The surface this nanobody covers is mostly helical: an acidic helix that runs into a proline-rich tail, and a neighbouring patch of small and nonpolar side chains. It belongs to a MarR family transcriptional regulator / GNAT acetyltransferase from Sandaracinus amylolyticus, and the chain shown may be just one domain of that protein.

Target: MTTSTTTVPTGERDALRLRASLQRVVRLSGALEPDRTACGLDLSPSHAHALMLLASAPERSLAPRDLAGALGLDKSSATRLVQRMTDAGHLEAARDAENARFVRLALTAKGARAARTVERASLERHARLVAAIPRRERARVLGAIEILAEAMAAVPPGGEG

Starting nanobody: QVQLVETGGGLVQPGGSLRLSCAASGFISLEDYIGWARQVPGKGLEWVSYISSFGLTRYQDSVKGRFTISRDNAKSTVYLQMNSLKPEDTAVYYCATFLLLGGRRLLPMSWGQGTQVTVSS

Predicted complex (target, then binder):
Amino acid sequence: MTTSTTTVPTGERDALRLRASLQRVVRLSGALEPDRTACGLDLSPSHAHALMLLASAPERSLAPRDLAGALGLDKSSATRLVQRMTDAGHLEAARDAENARFVRLALTAKGARAARTVERASLERHARLVAAIPRRERARVLGAIEILAEAMAAVPPGGEG
Amino acid sequence: QVQLVETGGGLVQPGGSLRLSCAASGFISLEDYIGWARQVPGKGLEWVSYISSFGLTRYQDSVKGRFTISRDNAKSTVYLQMNSLKPEDTAVYYCATFLLLGGRRLLPMSWGQGTQVTVSS
């Protein structure tokens, strides 16, 4: 066995640390448990996120391309999600009345109720998480996450939409 | 329901300055960015500048160094300081909120009514 005397370059060290930190965050968030529900609803994380996005969108609706982009999903994954949401009675697709070539995805009344339940549970969980962060560190943590998200938007693993 | 109200548009000579204000009322999701888009006559809508809830800013290349976006959280107001104005800056300027997507695509979530900026001799 040979021992390397070469130190890890600073950029590679930072890449390894970032990867490890992100993997830890994902694991601790429970995102690797696809059948878990946080609020008594049997919903995947992407289904719950889609409900909240649609509830905040203009007219509680989005074009399918915009929903896929907002969730970071490829077309086939988004299509499967839309089908699951429709089957659950949360979502309906309709053609635009003025231009039948366009499809919009809108929350049903049942979907809007589910979105409120998901939103409440999400806020409660994140409020507990924030409370676990030392008060003087909260602004720094939140700012760092935003910088990371901006960088992730610029670096295409999923490509440009 | 978010409402966005723009003020500060007007007529100005080339080289002049204007400051646009966008007063926000109602709930704005903190994951949304706030900023400005403009509708140039005869062209499509284009983004100009945006600022995050924590102050991170970006600018379209054509306005960098001339325009400055800022935010006063206590007043729930976003400003666009426009200096060294050119005739090609003539447009209706809209305040909007955006969701930032991959490839830095901006998905508008709310819009103001727009304010006219005219740069002309």
């Amino acid at each position: 066995m040979t021992t390397s005397t070469t130190t890890v370059p600073t950029g590679e060290r930072d890449a390894l640390r970032l990867r490890a930190s992100l993997q830890r965050v994902v694991r601790l968030s429970g995102a690797l448990e696809p059948d878990r529900t946080a609020c008594g609803l049997d919903l995947s994380p992407s289904h719950a996120h889609a409900l909240m996005l649609l509830a905040s969108a203009p007219e509680r609706s989005l074009a399918p391309r915009d929903l896929a982009g907002a969730l970071g999903l490829d077309k086939s994954s988004a299509t499967r999600l839309v089908q699951r949401m429709t089957d659950a009675g949360h979502l309906e697709a309709a053609r635009d009345a003025e231009n039948a070539r366009f499809v919009r995805l809108a929350l049903t009344a049942k979907g809007a109720r589910a979105a409120r339940t998901v939103e409440r549970a999400s806020l409660e969980r994140h409020a507990r998480l924030v409370a676990a962060i030392p008060r003087r560190e909260r602004a720094r943590v939140l700012g760092a996450i935003e910088i990371l998200a901006e960088a992730m938007a610029a670096v295409p693993p999923g490509g440009e939409g | 329901q978010v409402q966005l109200v723009e003020t500060g548009g007007g007529l100005v000579q080339p080289g002049g300055s204007l400051r646009l204000s966008c007063a926000a009322s109602g709930f704005i999701s903190l994951e949304d960015y706030i900023g400005w888009a403009r509708q140039v006559p005869g062209k499509g809508l284009e983004w100009v500048s945006y600022i995050s809830s924590f102050g991170l800013t970006r600018y379209q290349d054509s306005v960098k160094g001339r325009f400055t976006i800022s935010r006063d959280n206590a007043k729930s107001t976003v400003y666009l300081q426009m200096n060294s104005l050119k005739p090609e800056d003539t447009a209706v300027y809209y305040c909007a909120t955006f969701l930032l997507l991959g490839g830095r695509r901006l998905l508008p979530m709310s819009w103001g009514q727009g304010t006219q900026v005219t740069v002309s001799s």

Numbering runs sequentially along each chain, with no antibody scheme. Every structure here is computed, as is every verdict on whether a mutation helps, harms or leaves binding unchanged.

At the start, the binder's CDR2 lies along the acidic helix at target E146 and E150. CDR3 reaches both that helix and the patch around target A70. Each mutant is built on the running best and compared with it.

The first mutant carries R58E and R104L, and predicted binding is far weaker. Binder R104 had formed a salt bridge with target E150 and a backbone hydrogen bond with target A153, while binder R58 grazed E150. The mutant has no reliable pose, but losing two positive charges and adding a negative one near a glutamate is a plausible cause.

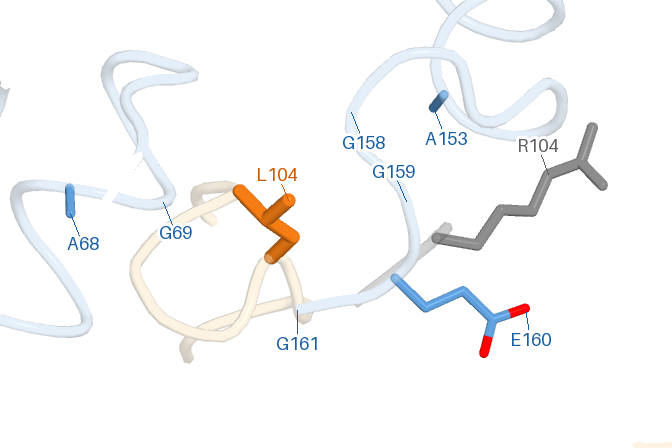
R104L laid onto the earlier design's pose, with target A153 and G158 to G161; old side chains are gray, new ones orange and target residues blue. These views use one predicted model apiece and draw its polar contacts as dashes; a bond that most other predictions lack is treated as absent in the text.

With L56N and R105L, the predicted effect is strongly negative. Binder L56 had rested against target E150, whereas R105 had no lasting contact. Asparagine may cover the glutamate's carbon stem less well than leucine, though no dependable pose emerges to check this.

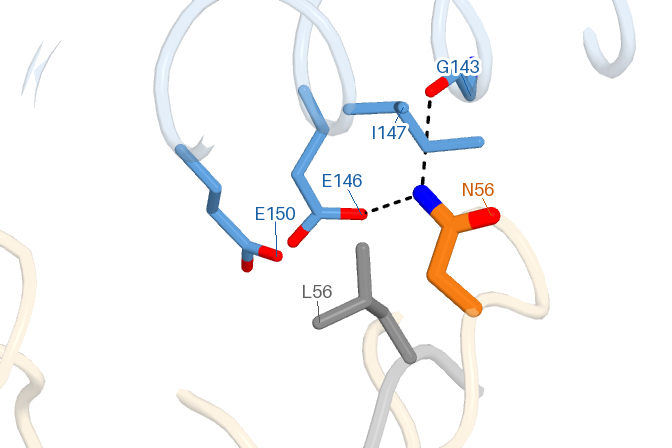
L56N with target G143, E146, I147 and E150.

D32H with G102R comes out ahead in the prediction. Binder H32 only brushes target S56, but R102 packs against target P157, where glycine had merely skimmed A153. Binder R58 also settles against target E150 in a salt bridge. The added contacts and a more positive charge may both help. This mutant becomes the running best.

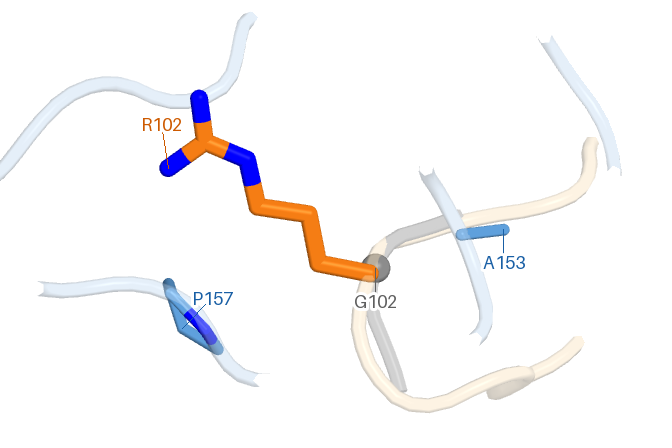
G102R with target A153 and P157.

L101M and R104Y leave predicted binding about level, so neither is kept. Methionine covers target G69 and A70 as leucine did. Tyrosine gives up the salt bridge to target E150 but hydrogen bonds to its backbone and retains the backbone bond to A153. Binder Y33 gains a hydrogen bond to E150 too. The R104 bridge therefore seems replaceable in this setting.

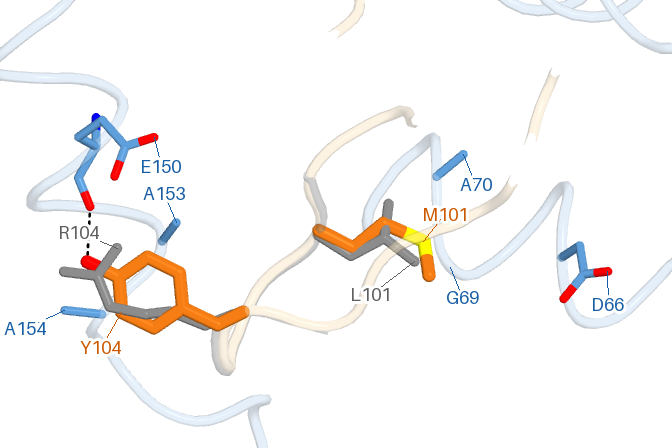
R104Y and L101M with target G69, A70, E150, A153 and A154.

For L30Y, S53N, F54S and G103Y together, predicted binding is stronger. Binder S54 makes backbone and side-chain hydrogen bonds to target E146, where phenylalanine had only packed. Y103 preserves the backbone bond to target A153 and adds packing on P156 and P157. A hydroxyl suits a carboxylate and an aromatic ring suits prolines, so these two are the likeliest contributors, since Y30 and N53 make little or no contact. All four mutations pass into the running best.

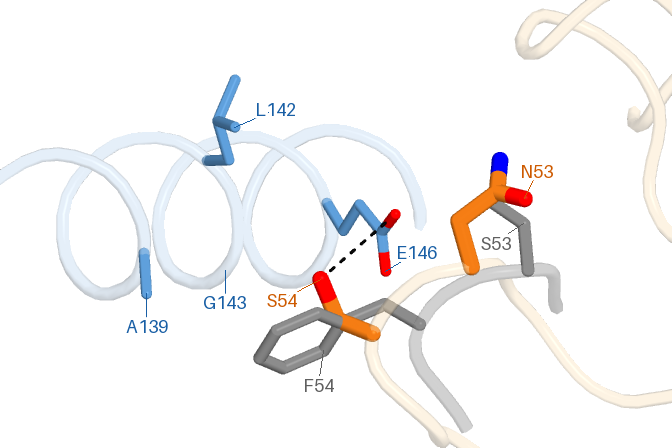
F54S and S53N with target L142, G143 and E146.

S54G plus L99P falls far behind in the prediction, with no trustworthy pose. Glycine lacks the hydroxyl that bonded to target E146. Proline replaces a leucine that lay against target L53 and A70, and may also distort CDR3.

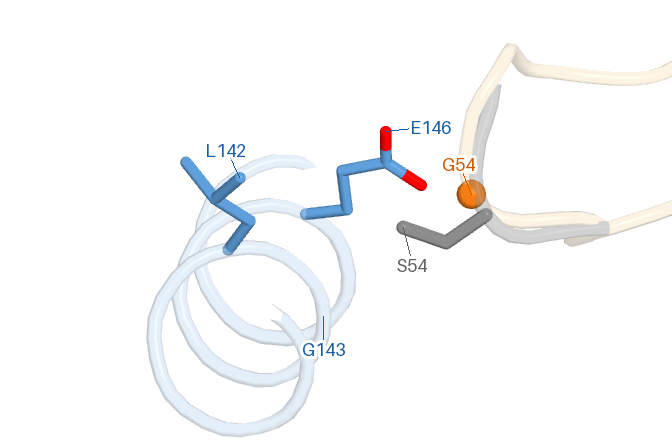
S54G laid onto the earlier design's pose, with target L142, G143 and E146.

Combining N53S, L99Y, L101I and S110L gives weaker predicted binding. Binder S53 gains a hydrogen bond to target E146, and Y99 gains one to target H49 while still packing on L53 and A70. I101 keeps leucine's contacts, and L110 loses a faint touch on target S56. Binder L56 moves from target E146 and I147 to E150. These contacts do not readily explain the loss.

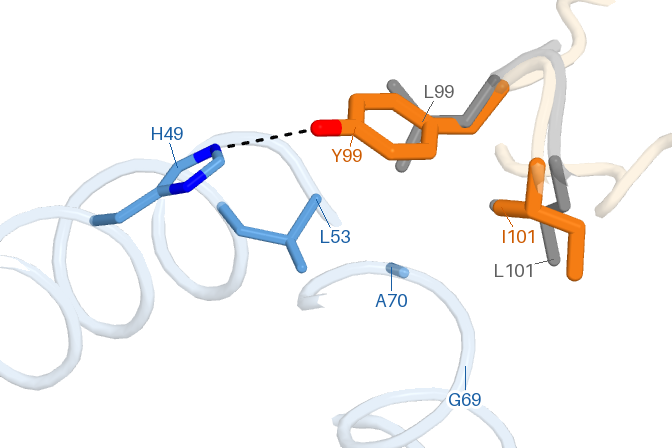
L101I and L99Y with target H49, L53, G69 and A70.

The predicted effect of S52L and L99S is negative. Binder position 52 swaps a hydrogen bond to target E146 for packing on E146 and E150. S99 hardly reaches target A70, where leucine had covered both it and target L53. Each site probably gets an ill-suited side chain, and new hydrogen bonds from binder N53 to E146 do not make up the difference.

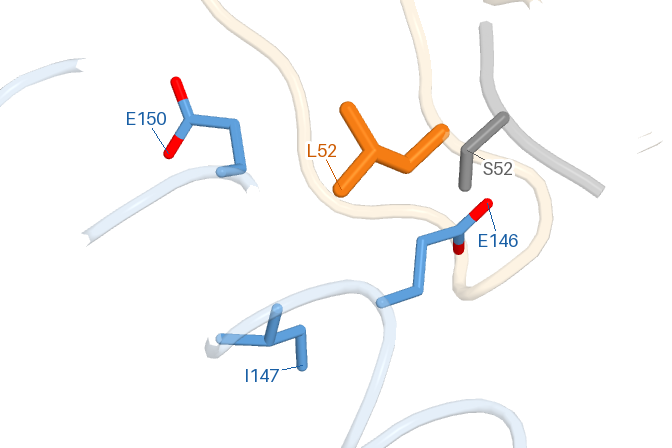
S52L with target E146, I147 and E150.

Y50G and L99F make predicted binding much weaker. Glycine removes binder Y50's hydrogen bond to target E150 and may leave a gap. F99 still packs on target L53 and A70, but binder L101 loses target G69, hinting that the larger ring disturbs its neighbours.

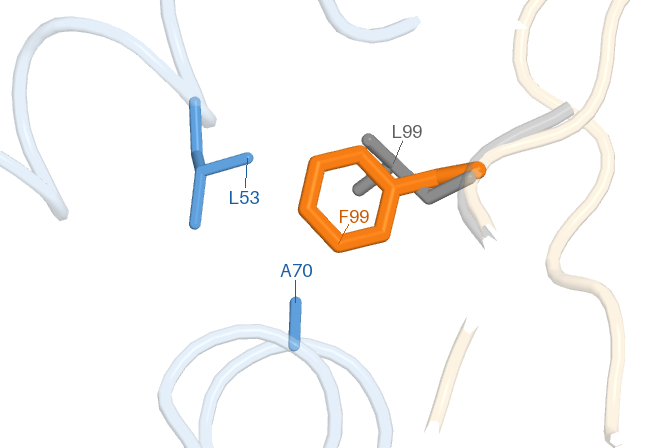
L99F with target L53 and A70.

A mutant with S52K and Y103N comes out behind in the prediction. Binder K52 forms a salt bridge with target E150, but the hydrogen bond from this position to E146 goes, as does one from S54. N103 holds on to target A153 and P157 while losing P156. The new bridge apparently cannot repay these losses.

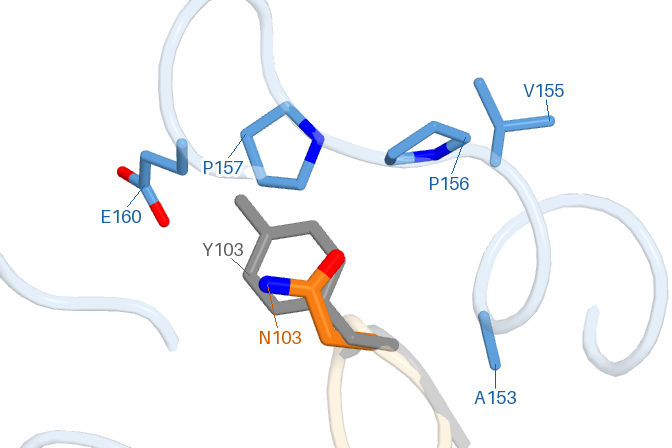
Y103N with target A153, P156 and P157.

Y33N and M109N have no clear predicted effect and are set aside. Binder Y33 had hydrogen bonded to and packed on target E150, and M109 had packed on target A57. Both asparagines make only glancing contact, so these positions appear tolerant, perhaps helped by binder L56 shifting onto E150.

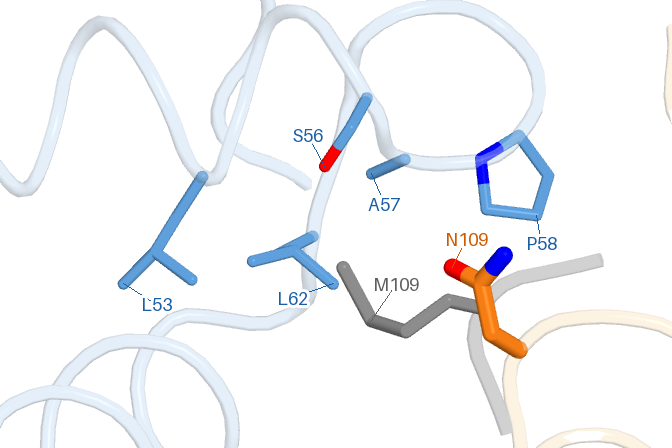
M109N with target S56, A57 and P58.

Predicted binding is essentially unchanged by Y50K and Y103H, and the running best stands. Lysine turns the hydrogen bond with target E150 into a salt bridge. Histidine keeps target A153 and P156, loses P157 and adds a hydrogen bond to E160. Gains and losses may cancel.

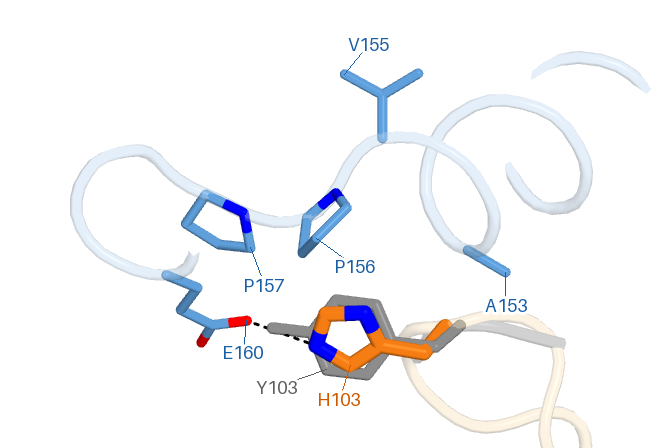
Y103H with target A153, P156, P157 and E160.

For Y50R with P108M, the predicted effect is positive. Binder R50 replaces tyrosine's hydrogen bond to target E150 with a salt bridge, and binder L56 now packs there too. M108 has no stable contact, where proline had grazed target P58. Arginine is the likelier contributor. Lysine also made this bridge without a net gain, so arginine's broader charged group, or the retention of Y103, may matter. This is the new running best.

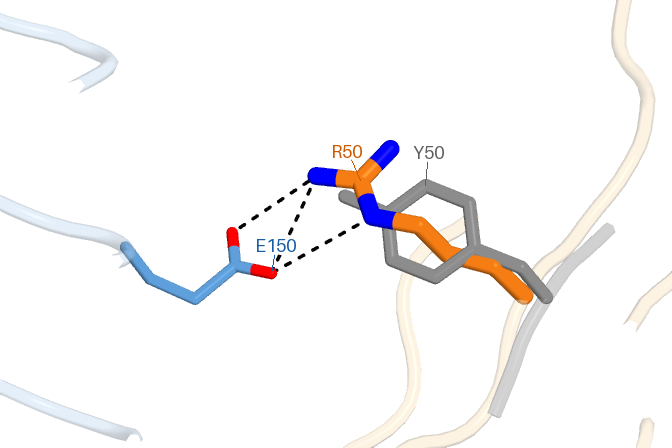
Y50R with target E150.

Y33L and R50P sharply weaken predicted binding. Target E150 loses its hydrogen bond from binder Y33, its salt bridge from R50 and its packing from L56 and R58, although R104 regains a bridge. Since asparagine was tolerated at 33, suspicion falls mainly on proline, which could also disrupt the strand leading into CDR2.

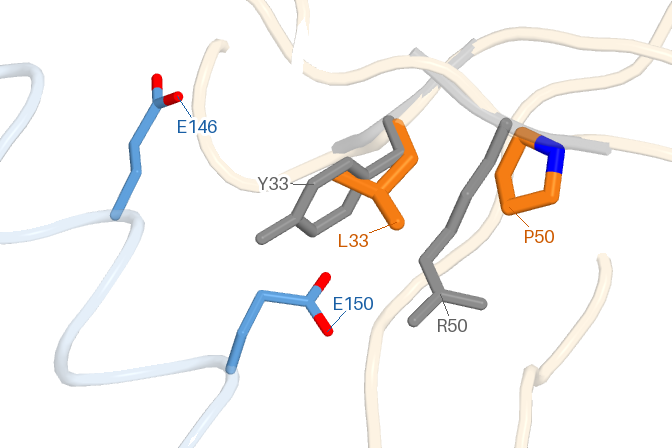
Y33L and R50P with target E146 and E150.

L101P paired with Y103R ends up far behind in the prediction. Binder L101 had covered target G69 and A70, and Y103 had held target A153 and the two prolines. No credible pose remains, possibly because proline bends CDR3 away from a shape that serves both patches.

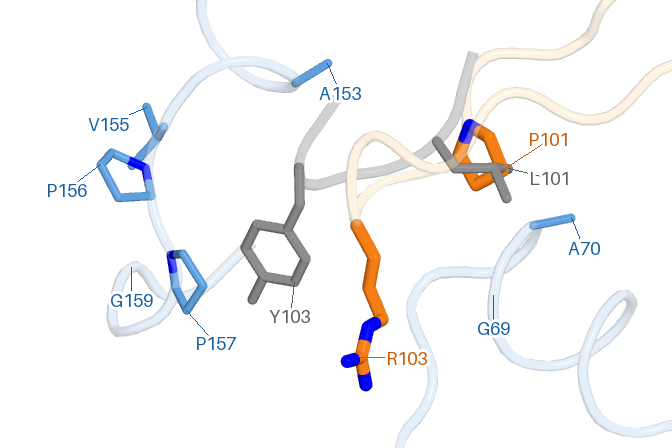
Y103R and L101P laid onto the earlier design's pose, with target G69, A70, A153, P156 and P157.

With N53K, S54H, R102T and Y103V, predicted binding is far weaker. The pose shifts, and V103 loses the backbone bond to target A153 and only skims the prolines, while T102 loses arginine's light contacts. Binder K53 bridges to target E146, H54 hydrogen bonds to it, and R105 bridges to target D66. However, binder S52 lets go of E146 and R58 of E150. The new pairings seem a poor exchange for the established ones.

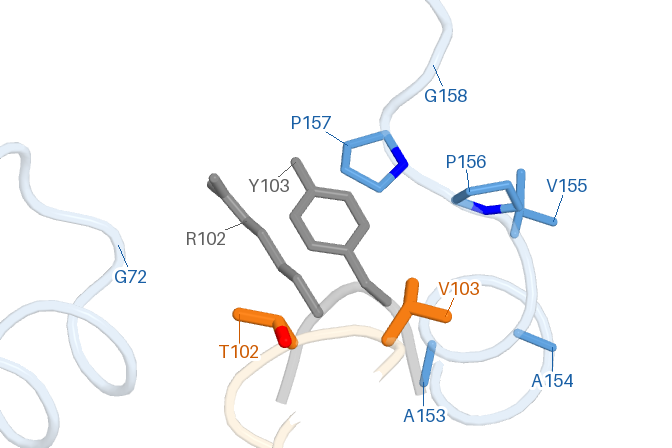
Y103V and R102T with target A153, V155, P156 and P157.

The best design overall is the Y50R and P108M mutant, which also inherits L30Y, D32H, S53N, F54S, G102R and G103Y. Its modelled interface is confident, and it comes out far ahead of the start in the prediction.

Final nanobody: QVQLVETGGGLVQPGGSLRLSCAASGFISYEHYIGWARQVPGKGLEWVSRISNSGLTRYQDSVKGRFTISRDNAKSTVYLQMNSLKPEDTAVYYCATFLLLRYRRLLMMSWGQGTQVTVSS

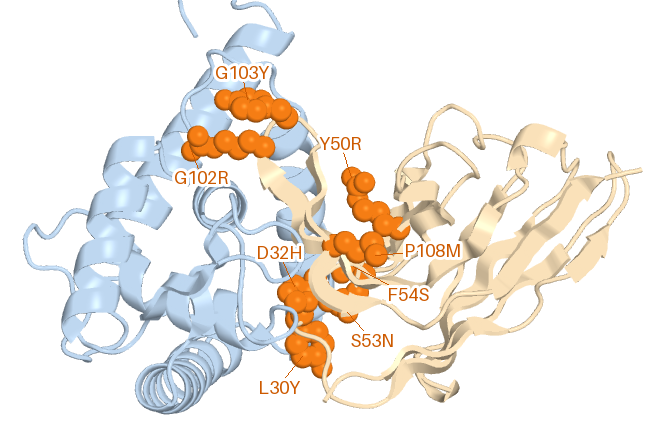
The whole final complex, with the target pale blue, the binder pale orange and side chains that differ from the start as orange spheres.

The predictions favor a binder that treats the target's two central glutamates differently. Target E150 suits arginines at binder 50 and 58, with leucine at 56 packed alongside. Target E146 suits small hydrogen-bond donors, the serines at 52 and 54. In CDR3, the favored pattern is leucine at 99 and 100 and leucine or methionine at 101, covering target G69, A70 and A153. Backbone bonds from 103 and 104 hold target A153, and a ring at 103 meets the target's prolines. Binder positions 33 and 109 and the side chain at 104 look more forgiving.

The predictions disfavor proline at binder 50, 99 or 101, glycine at 50 or 54, bulk at 52, an aromatic or small polar residue at 99, and negative charge near target E150. Each of these appeared alongside other mutations, so its individual cost remains an inference.